Designing a nanobody against a DUF4326 domain-containing protein

The target, a DUF4326 domain-containing protein from Alphaproteobacteria: MIAAPRRPEVLNARVVGKSRPGAVYIGRPGPWGNPFSIGKHGSRDEVIAAYIGWLHDNPDVVARARRDLRGLDLICWCAPASCHGHILRDLALGNPLPPREAPRQPRLL

The starting nanobody, numbered sequentially rather than by an antibody scheme: QLQLVESGGGLVQAGGSMRLSCAASRNIRYFPVGWHRQAPGKQRELVAKILVYVTNYADSVKGRFTISRDNTKNTVYLQMNSLKVEDTAVYYCAATDAERNETYWGQGTQVTVSS

Structure prediction before any mutation:
């Protein structure tokens, strides 16, 4: 029986550095950076939602993520807080891109 | 570098509707865009913002105002329904080029809500 493949992790560059074997830096600058910055563009939840919308507009990025990030740990600055890295990891695992959604600011929208 | 032109303002009775437009001189698809307003004697305040498709509103306009965009026209809209006299202000569009750390403003368009 073959053991289940190791699940890639989203790691923090402050802990592991920006470069290590079996990992890819996904922060800025770089090809995997989130074009939207917390603070400058909005809150964490708004920026992650905007990133999902951006990925829907950029299917070539989604295809590259599925191909090139497979099996790799992802190094960002945010872990363990949620970030675009968790979206990229899901794509690399073969999961569907989440649909566009309004941020969870529920009612009266 | 980036020019923003607001239009669509004017006089409207309370309870009425109006749509403002903010036309950009170039692609602002991924710029955060906000509608701000300044009433006489008051500070300018953000009333609605959009980032890609993600929207947020000031409490005073929630449920009455809707921000939207048409990327084929480089234009952001503010649909204002159920207008109140207190919505009277000059409305400004602002777009931020976060990579250049610059915010661009339009000249403003007057909205006057009469009772």
């Amino acid at each position: 029986m073959i053991a289940a493949p190791r699940r890639p992790e989203v790691l923090n560059a402050r802990v592991v550095g920006k470069s290590r074997p079996g990992a890819v830096y996904i922060g800025r600058p770089g090809p995997w950076g989130n074009p939207f910055s917390i603070g400058k563009h909005g809150s964490r939840d708004e920026v992650i939602a905007a990133y999902i919308g951006w990925l829907h507009d950029n299917p070539d990025v989604v295809a590259r993520a599925r191909r090139d990030l497979r099996g790799l740990d992802l190094i960002c600055w945010c872990a363990p807080a949620s970030c675009h890295g968790h979206i990229l990891r899901d794509l690399a695992l073969g999961n569907p891109l989440p649909p566009r959604e309004a941020p969870r600011q529920p009612r009266l929208l | 570098q980036l020019q923003l032109v607001e239009s669509g303002g004017g006089l409207v009775q309370a309870g009425g509707s109006m749509r403002l437009s903010c036309a950009a001189s170039r692609n602002i698809r991924y710029f955060p865009v906000g509608w701000h307003r300044q009433a006489p004697g008051k500070q300018r305040e953000l009333v609605a913002k959009i980032l890609v498709y993600v929207t947020n509103y000031a409490d005073s306009v929630k449920g009455r105002f809707t921000i939207s965009r048409d990327n084929t026209k480089n234009t952001v809209y503010l649909q204002m329904n159920s207008l109140k006299v207190e919505d009277t202000a000059v409305y400004y569009c602002a777009a931020t080029d976060a990579e250049r750390n610059e915010t661009y403003w339009g000249q403003g368009t007057q909205v006057t809500v009469s009772s």

Every structure and outcome here comes from a computer prediction of the interface, and none is measured.

1. What does Y53H/T96I/A98V do to the starting design? The variant outperforms it in silico and becomes the baseline for further changes. In CDR2, His53 keeps the tyrosine's contact with target Arg100 but gives up Ala49, Gly53 and Glu101. In CDR3, Ile96 newly reaches target His41, which Val98 touches as alanine did. More nonpolar cover for that ring may help, but no change is tested alone.

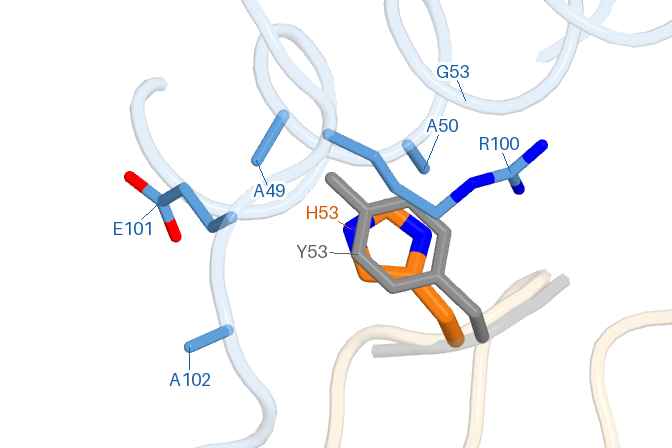
Y53H near target Ala49, Arg100 and Glu101, with the old side chain gray, the new one orange and target residues blue. In every panel, a dashed line is a polar contact in that particular model; a bond that most other predictions lack is treated as absent in the text.

2. How does R29K/Y30R/P32G fare in CDR1? It underperforms the baseline in silico. Lys29 loses arginine's salt bridge to target Asp57, and Gly32 loses proline's contact with target His41. Arg30 hydrogen-bonds to target Asn58, whereas tyrosine lay against Trp54 and bonded to Asp57. The binder also shifts, and its Lys49 no longer pairs with target Glu46.

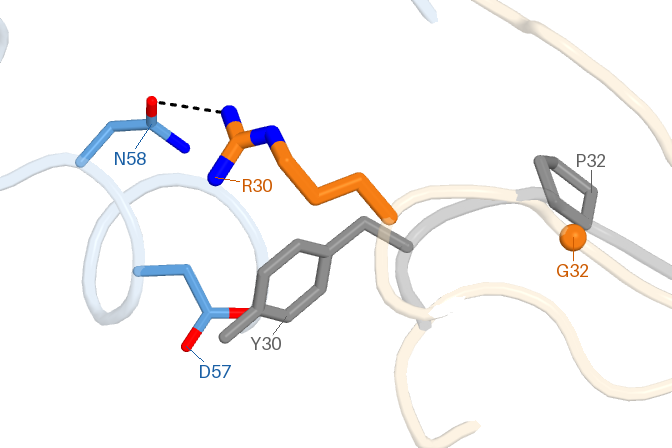
Y30R/P32G near target Asp57 and Asn58, with the old binder overlaid on the new pose.

3. What follows from L51Y/H53Y? The design underperforms by a wide margin in silico, with no reliable placement on the target. Baseline Leu51 sits among target Phe36, His41, Val47 and Ala50, a largely nonpolar patch where tyrosine may be too bulky. H53Y restores the starting residue beside target Arg100, and its share is unknown.

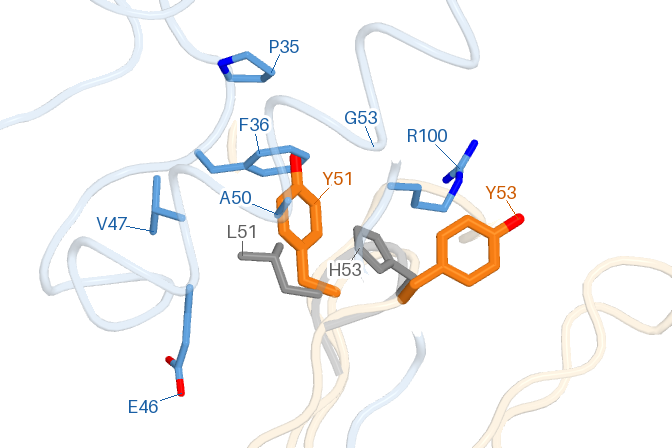
L51Y/H53Y overlaid on the baseline pose, near target Phe36, Ala50 and Arg100.

4. What does N56S do in CDR2? It outperforms the baseline in silico and is carried forward. Asparagine touched and hydrogen-bonded to target Glu46, while serine lies against Arg107 and Leu109 in the target's C-terminal tail. Binder Leu46 and Lys49 also gain contact with target Leu109, and binder Tyr57 with target Pro106. The shorter side chain plausibly makes room for the tail.

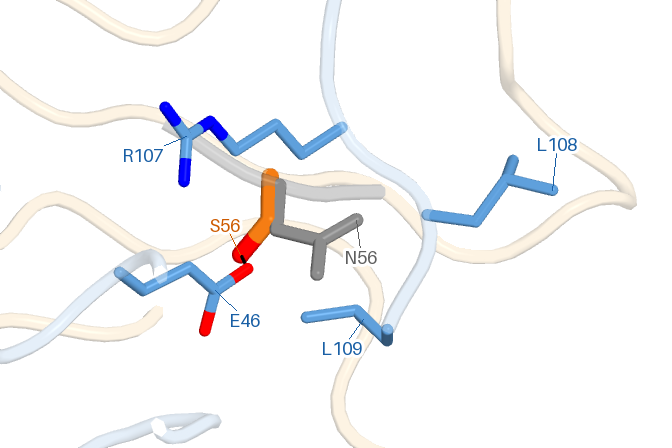
N56S beside target Glu46, Arg107, Leu108 and Leu109.

5. How does S56N/V98G compare? In silico, it underperforms heavily. Asn56 bonds to target Glu46 but loses serine's tail contacts, and as the binder moves, its Leu46 and Lys49 leave target Leu109. Gly98 only grazes target Lys40 and His41, where valine rested on the histidine. Losses at both sites may contribute.

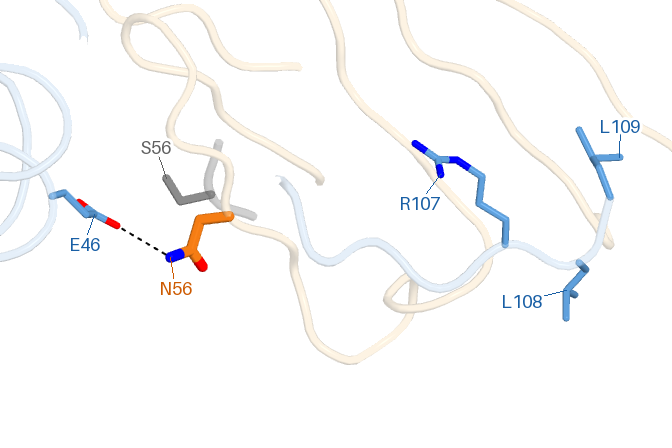
S56N beside target Glu46, Arg107 and Leu109.

6. What happens with L51F/H53Y/Y57R? The variant greatly underperforms in silico, and its position is uncertain. In the baseline, Leu51 meets the patch around target Phe36, His53 touches target Arg100, and Tyr57 rests on target Pro106 while its backbone bonds to Arg107 and Leu109. Aromatic rings pack well on proline, so arginine may be a poor substitute, though any of the three changes could be responsible.

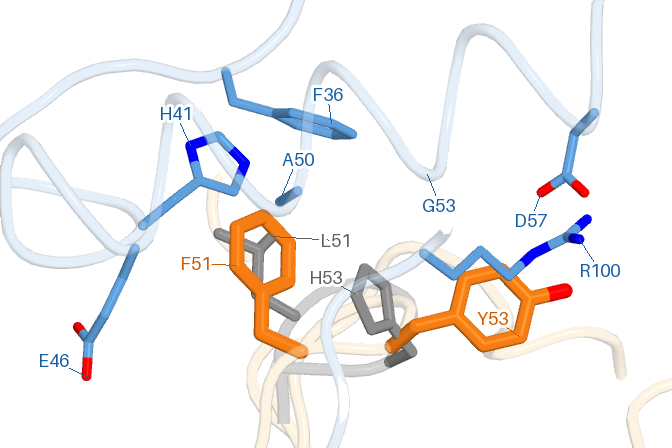
L51F/H53Y near target Phe36, Ala50 and Arg100.

7. Where does V52A/Y57W leave the design? It underperforms sharply in silico. Ala52 retains only target Ala50, where valine also reached Phe36 and Gly53. Trp57 preserves tyrosine's tail contacts, but binder Val54 loses target Ala49 and Ala50, and binder Ser56 loses target Arg107. Thinner packing along the target helix is a possible cause.

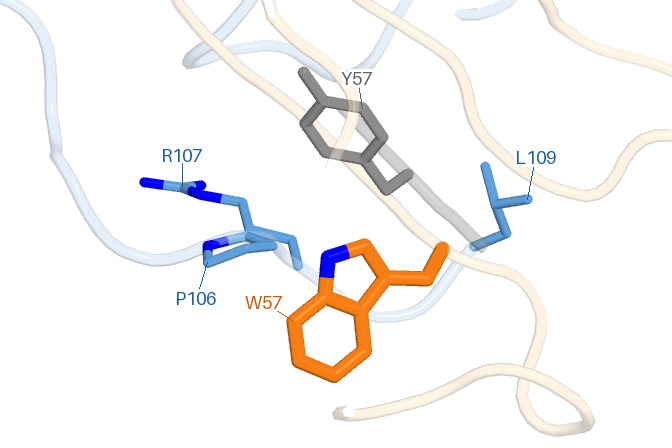
Y57W beside target Pro106, Arg107 and Leu109.

8. What is the effect of K49F/V54K? This CDR2 pair underperforms severely in silico and yields no dependable complex. Phenylalanine cannot reproduce the salt bridge from binder Lys49 to target Glu46. V54K puts a long, charged chain where valine fitted against target Glu46, Ala49, Ala50 and Arg107, and the alanines probably suit a compact nonpolar partner better.

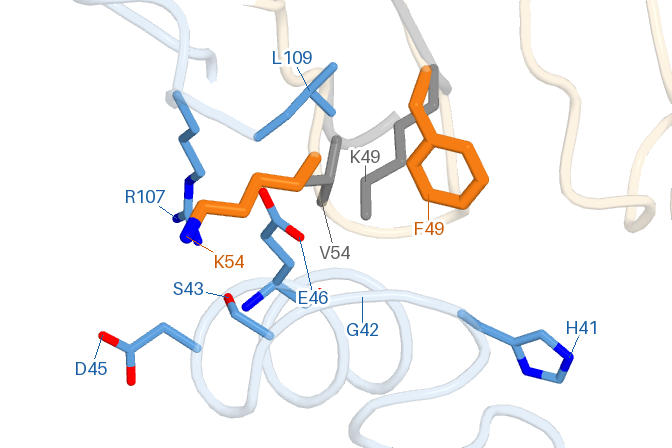
K49F/V54K overlaid on the baseline pose, near target Glu46, Arg107 and Leu109.

9. How does K49Q/Y57W turn out? By a large margin, it underperforms in silico. Gln49 bonds to the backbone of target His41, replacing lysine's salt bridge to Glu46 and contact with Leu109. Trp57 stays on target Pro106 but loses the backbone bonds to the tail, and binder Lys62 leaves target Leu108. A neutral hydrogen bond may not make up for the charge pair.

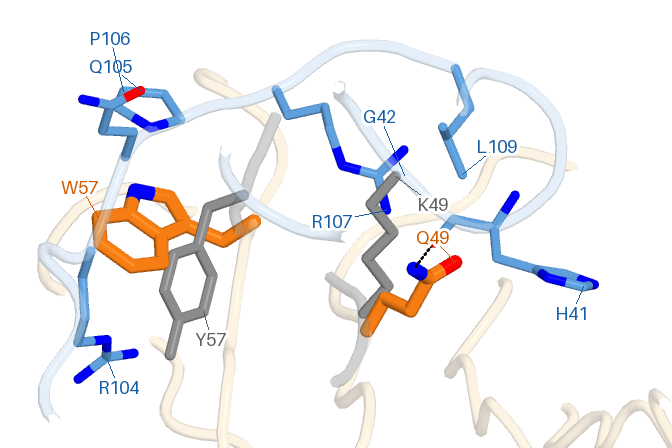
K49Q/Y57W near target His41, Pro106, Arg107 and Leu109.

10. What does V98Y do in CDR3? It strongly underperforms the baseline in silico. Tyrosine keeps valine's contact with target His41 and adds packing and a backbone hydrogen bond at target Lys40. However, binder Leu46 and Lys49 lose target Leu109, and binder Ser56 loses target Arg107. Accommodating the large ring seems to cost contact with the tail.

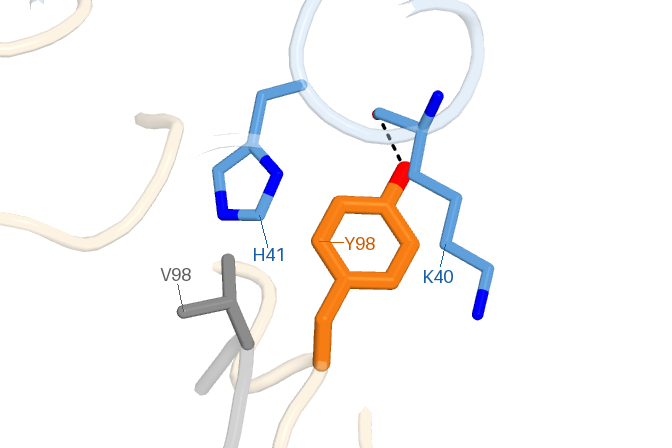
V98Y near target Lys40 and His41, with the old binder overlaid on the new pose.

11. What comes of K49T? This single change underperforms greatly in silico. Threonine has no lasting target contact, where lysine paired with target Glu46 and lay against Leu109. Hydrogen bonds from binder Tyr30 to target Asp57 and from binder Tyr57 to target Leu109 also disappear. Lysine's combination of reach and charge appears to support the wider interface.

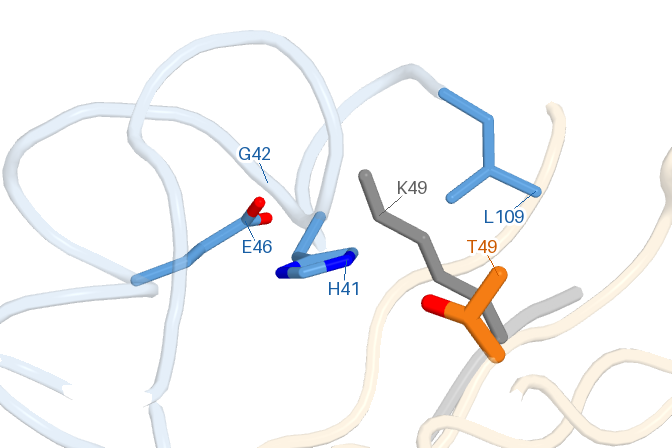
K49T near target His41, Glu46 and Leu109.

12. How does the design respond to H53W/N101W? It underperforms heavily in silico, and no trustworthy arrangement emerges. Baseline His53 touches target Arg100, while Asn101 in CDR3 hydrogen-bonds to target Lys40. Two large indole rings may crowd these sites, but there are no reliable new contacts to confirm that.

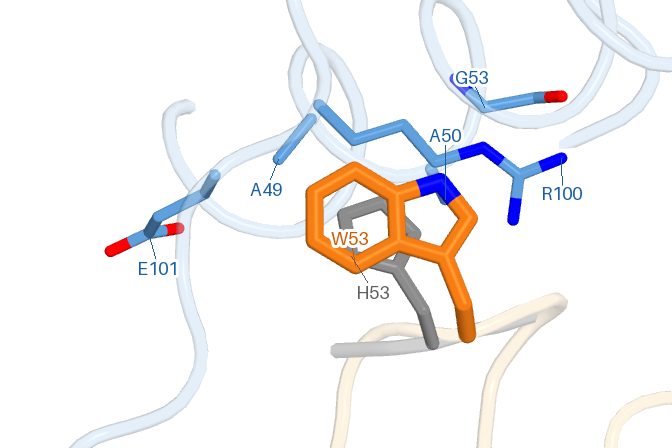
H53W near target Ala49, Gly53, Arg100 and Glu101.

13. What about V52L/N101G? In silico the pair underperforms by a long way, leaving the binder's placement unresolved. Leucine may be too long for valine's spot against target Phe36, Ala50 and Gly53. Glycine replaces the asparagine that bonded to target Lys40 and could also loosen CDR3.

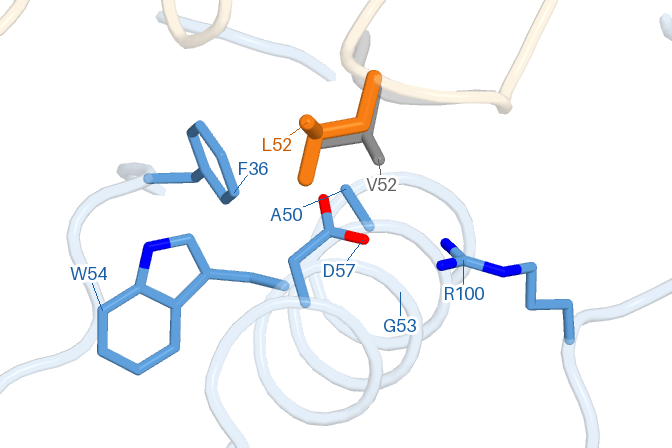
V52L near target Phe36, Ala50, Gly53 and Trp54.

14. How does P32L/I96T fare? It outperforms in silico and becomes the baseline. Leu32 rests on target His41, as proline did, while restoring Thr96 gives up only a faint contact with that histidine. Binder Val98 gains target Phe36, although binder Leu51 and Asn101 lose target Val47 and Lys40, respectively. Leucine may fit the histidine better, but the two changes cannot be separated.

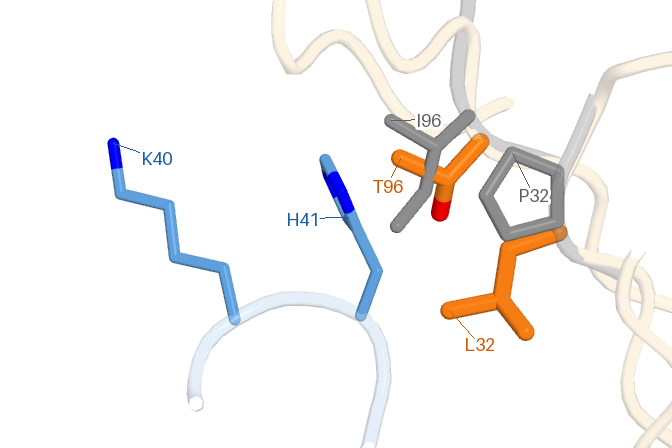
P32L/I96T near target Lys40 and His41.

15. What results from L32N/K49L? The variant underperforms severely in silico and cannot be placed with confidence. Asparagine puts a polar group where leucine met target His41. Leu49 lacks the charge to pair with target Glu46, a loss shared by the earlier replacements of binder Lys49.

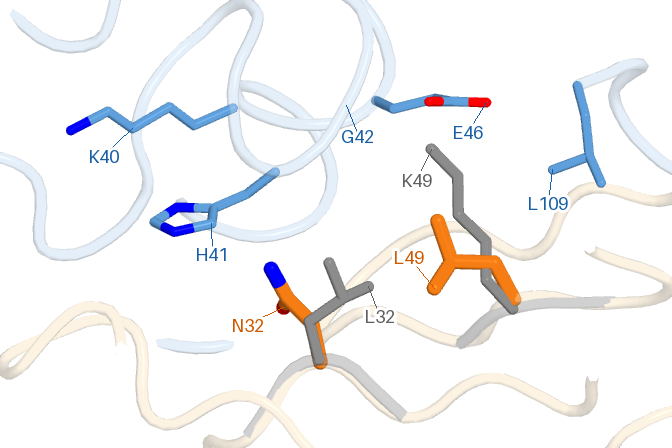
L32N/K49L overlaid on the baseline pose, near target His41, Glu46 and Leu109.

16. How does R29K/L32G/S56T compare? It underperforms sharply in silico. Here Lys29 keeps the salt bridge to target Asp57, but Gly32 loses target His41. Thr56 bonds to target Glu46, as serine does in this baseline, yet loses target Arg107 and Leu109. Even one extra methyl group may hinder the tail, although the missing leucine could matter as much.

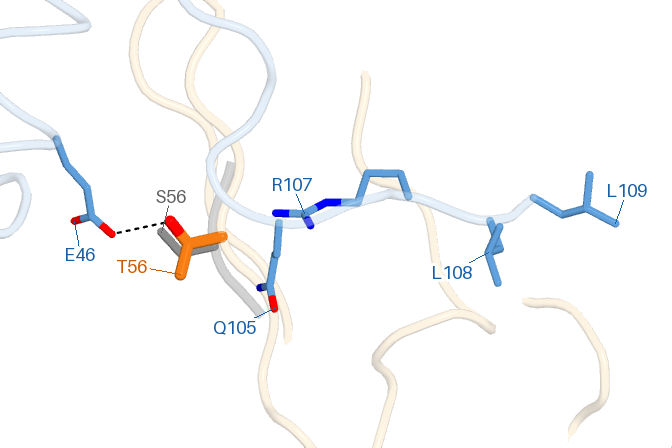
S56T beside target Glu46, Arg107 and Leu109.

17. What does L51G/S56I/Y57F do in CDR2? It greatly underperforms in silico, with no credible pose to inspect. Glycine removes the side chain that met target Phe36 and Ala50. Isoleucine adds bulk beside the tail and has no hydroxyl to offer target Glu46. Phenylalanine retains the ring that lay on target Pro106, making it chemically the mildest change.

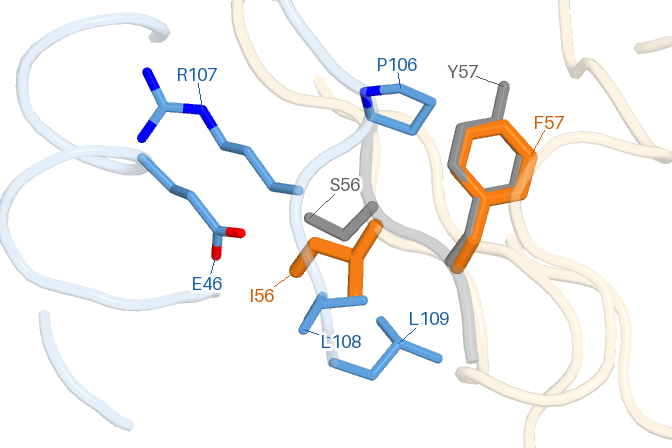
S56I/Y57F overlaid on the baseline pose, near target Glu46, Pro106 and Leu109.

18. What happens with L32H in CDR1? It underperforms the baseline in silico. The new histidine only brushes target His41, against which leucine packed. A flexible aliphatic chain seems to suit this spot better than a flat, polar ring.

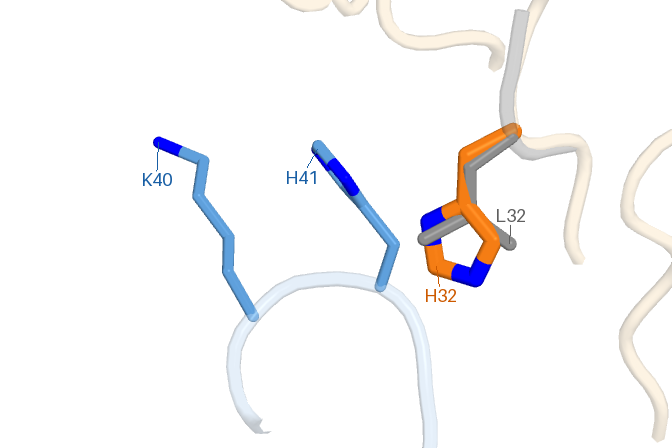
L32H near target Lys40 and His41.

19. Where does E99K/N101L leave the design? This CDR3 pair underperforms by a wide margin in silico. Leu101 lies against target Lys40, replacing asparagine's hydrogen bond, which in this baseline goes to target His41. Neither residue at binder position 99 makes a lasting target contact. Repulsion between the new lysine and target Lys40 is conceivable, but the contacts do not explain so large a drop.

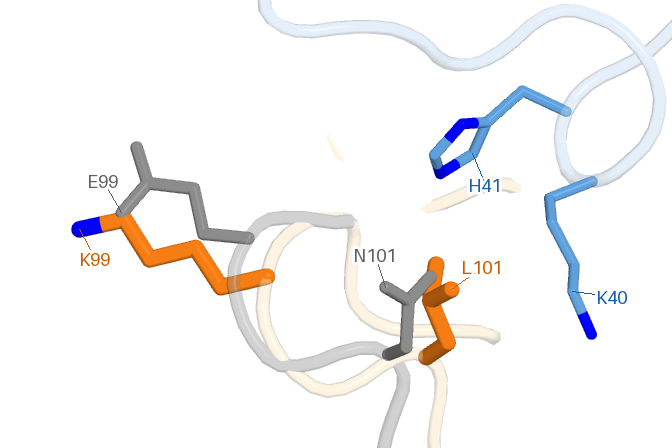
E99K/N101L near target Lys40 and His41.

The best design overall comes from trial 14 and carries P32L/Y53H/N56S/A98V. It far outperforms the start in silico, and its interface is predicted with moderate confidence.

Its sequence: QLQLVESGGGLVQAGGSMRLSCAASRNIRYFLVGWHRQAPGKQRELVAKILVHVTSYADSVKGRFTISRDNTKNTVYLQMNSLKVEDTAVYYCAATDVERNETYWGQGTQVTVSS

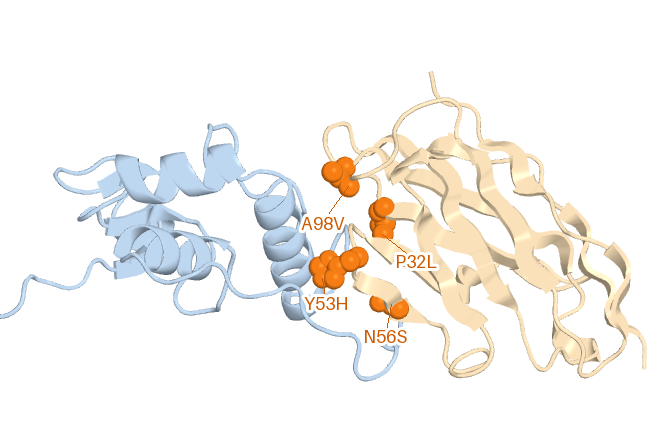
The final complex, with the target pale blue, the binder pale orange and side chains that differ from the start as orange spheres.

The predictions favor a binder whose CDR2 carries most of the interface. At position 49 they favor a long, positive lysine paired with target Glu46. Moderately sized aliphatic residues, binder Leu51, Val52 and Val54, cover target Phe36 and the helix face around Ala50, while binder His53 meets target Arg100. A small serine at 56 appears to admit the target's tail, which binder Tyr57 holds through ring packing and backbone hydrogen bonds, alongside framework Leu46 and Lys62.

In the other loops, the predictions favor positive Arg29 against target Asp57 and aromatic Tyr30 against target Phe36 and Trp54. Around target His41, they favor nonpolar Leu32 and Val98 on the binder, with Asn101 supplying a hydrogen bond.

Single changes give the clearest guidance on what to avoid in the binder: threonine at 49, asparagine at 56, histidine at 32 and tyrosine at 98. Combined changes also caution, less decisively, against other replacements of Lys49, resizing positions 51 and 52, and glycine at 32 or 98. A new local contact is not predicted to pay off when it comes at the expense of the target's tail.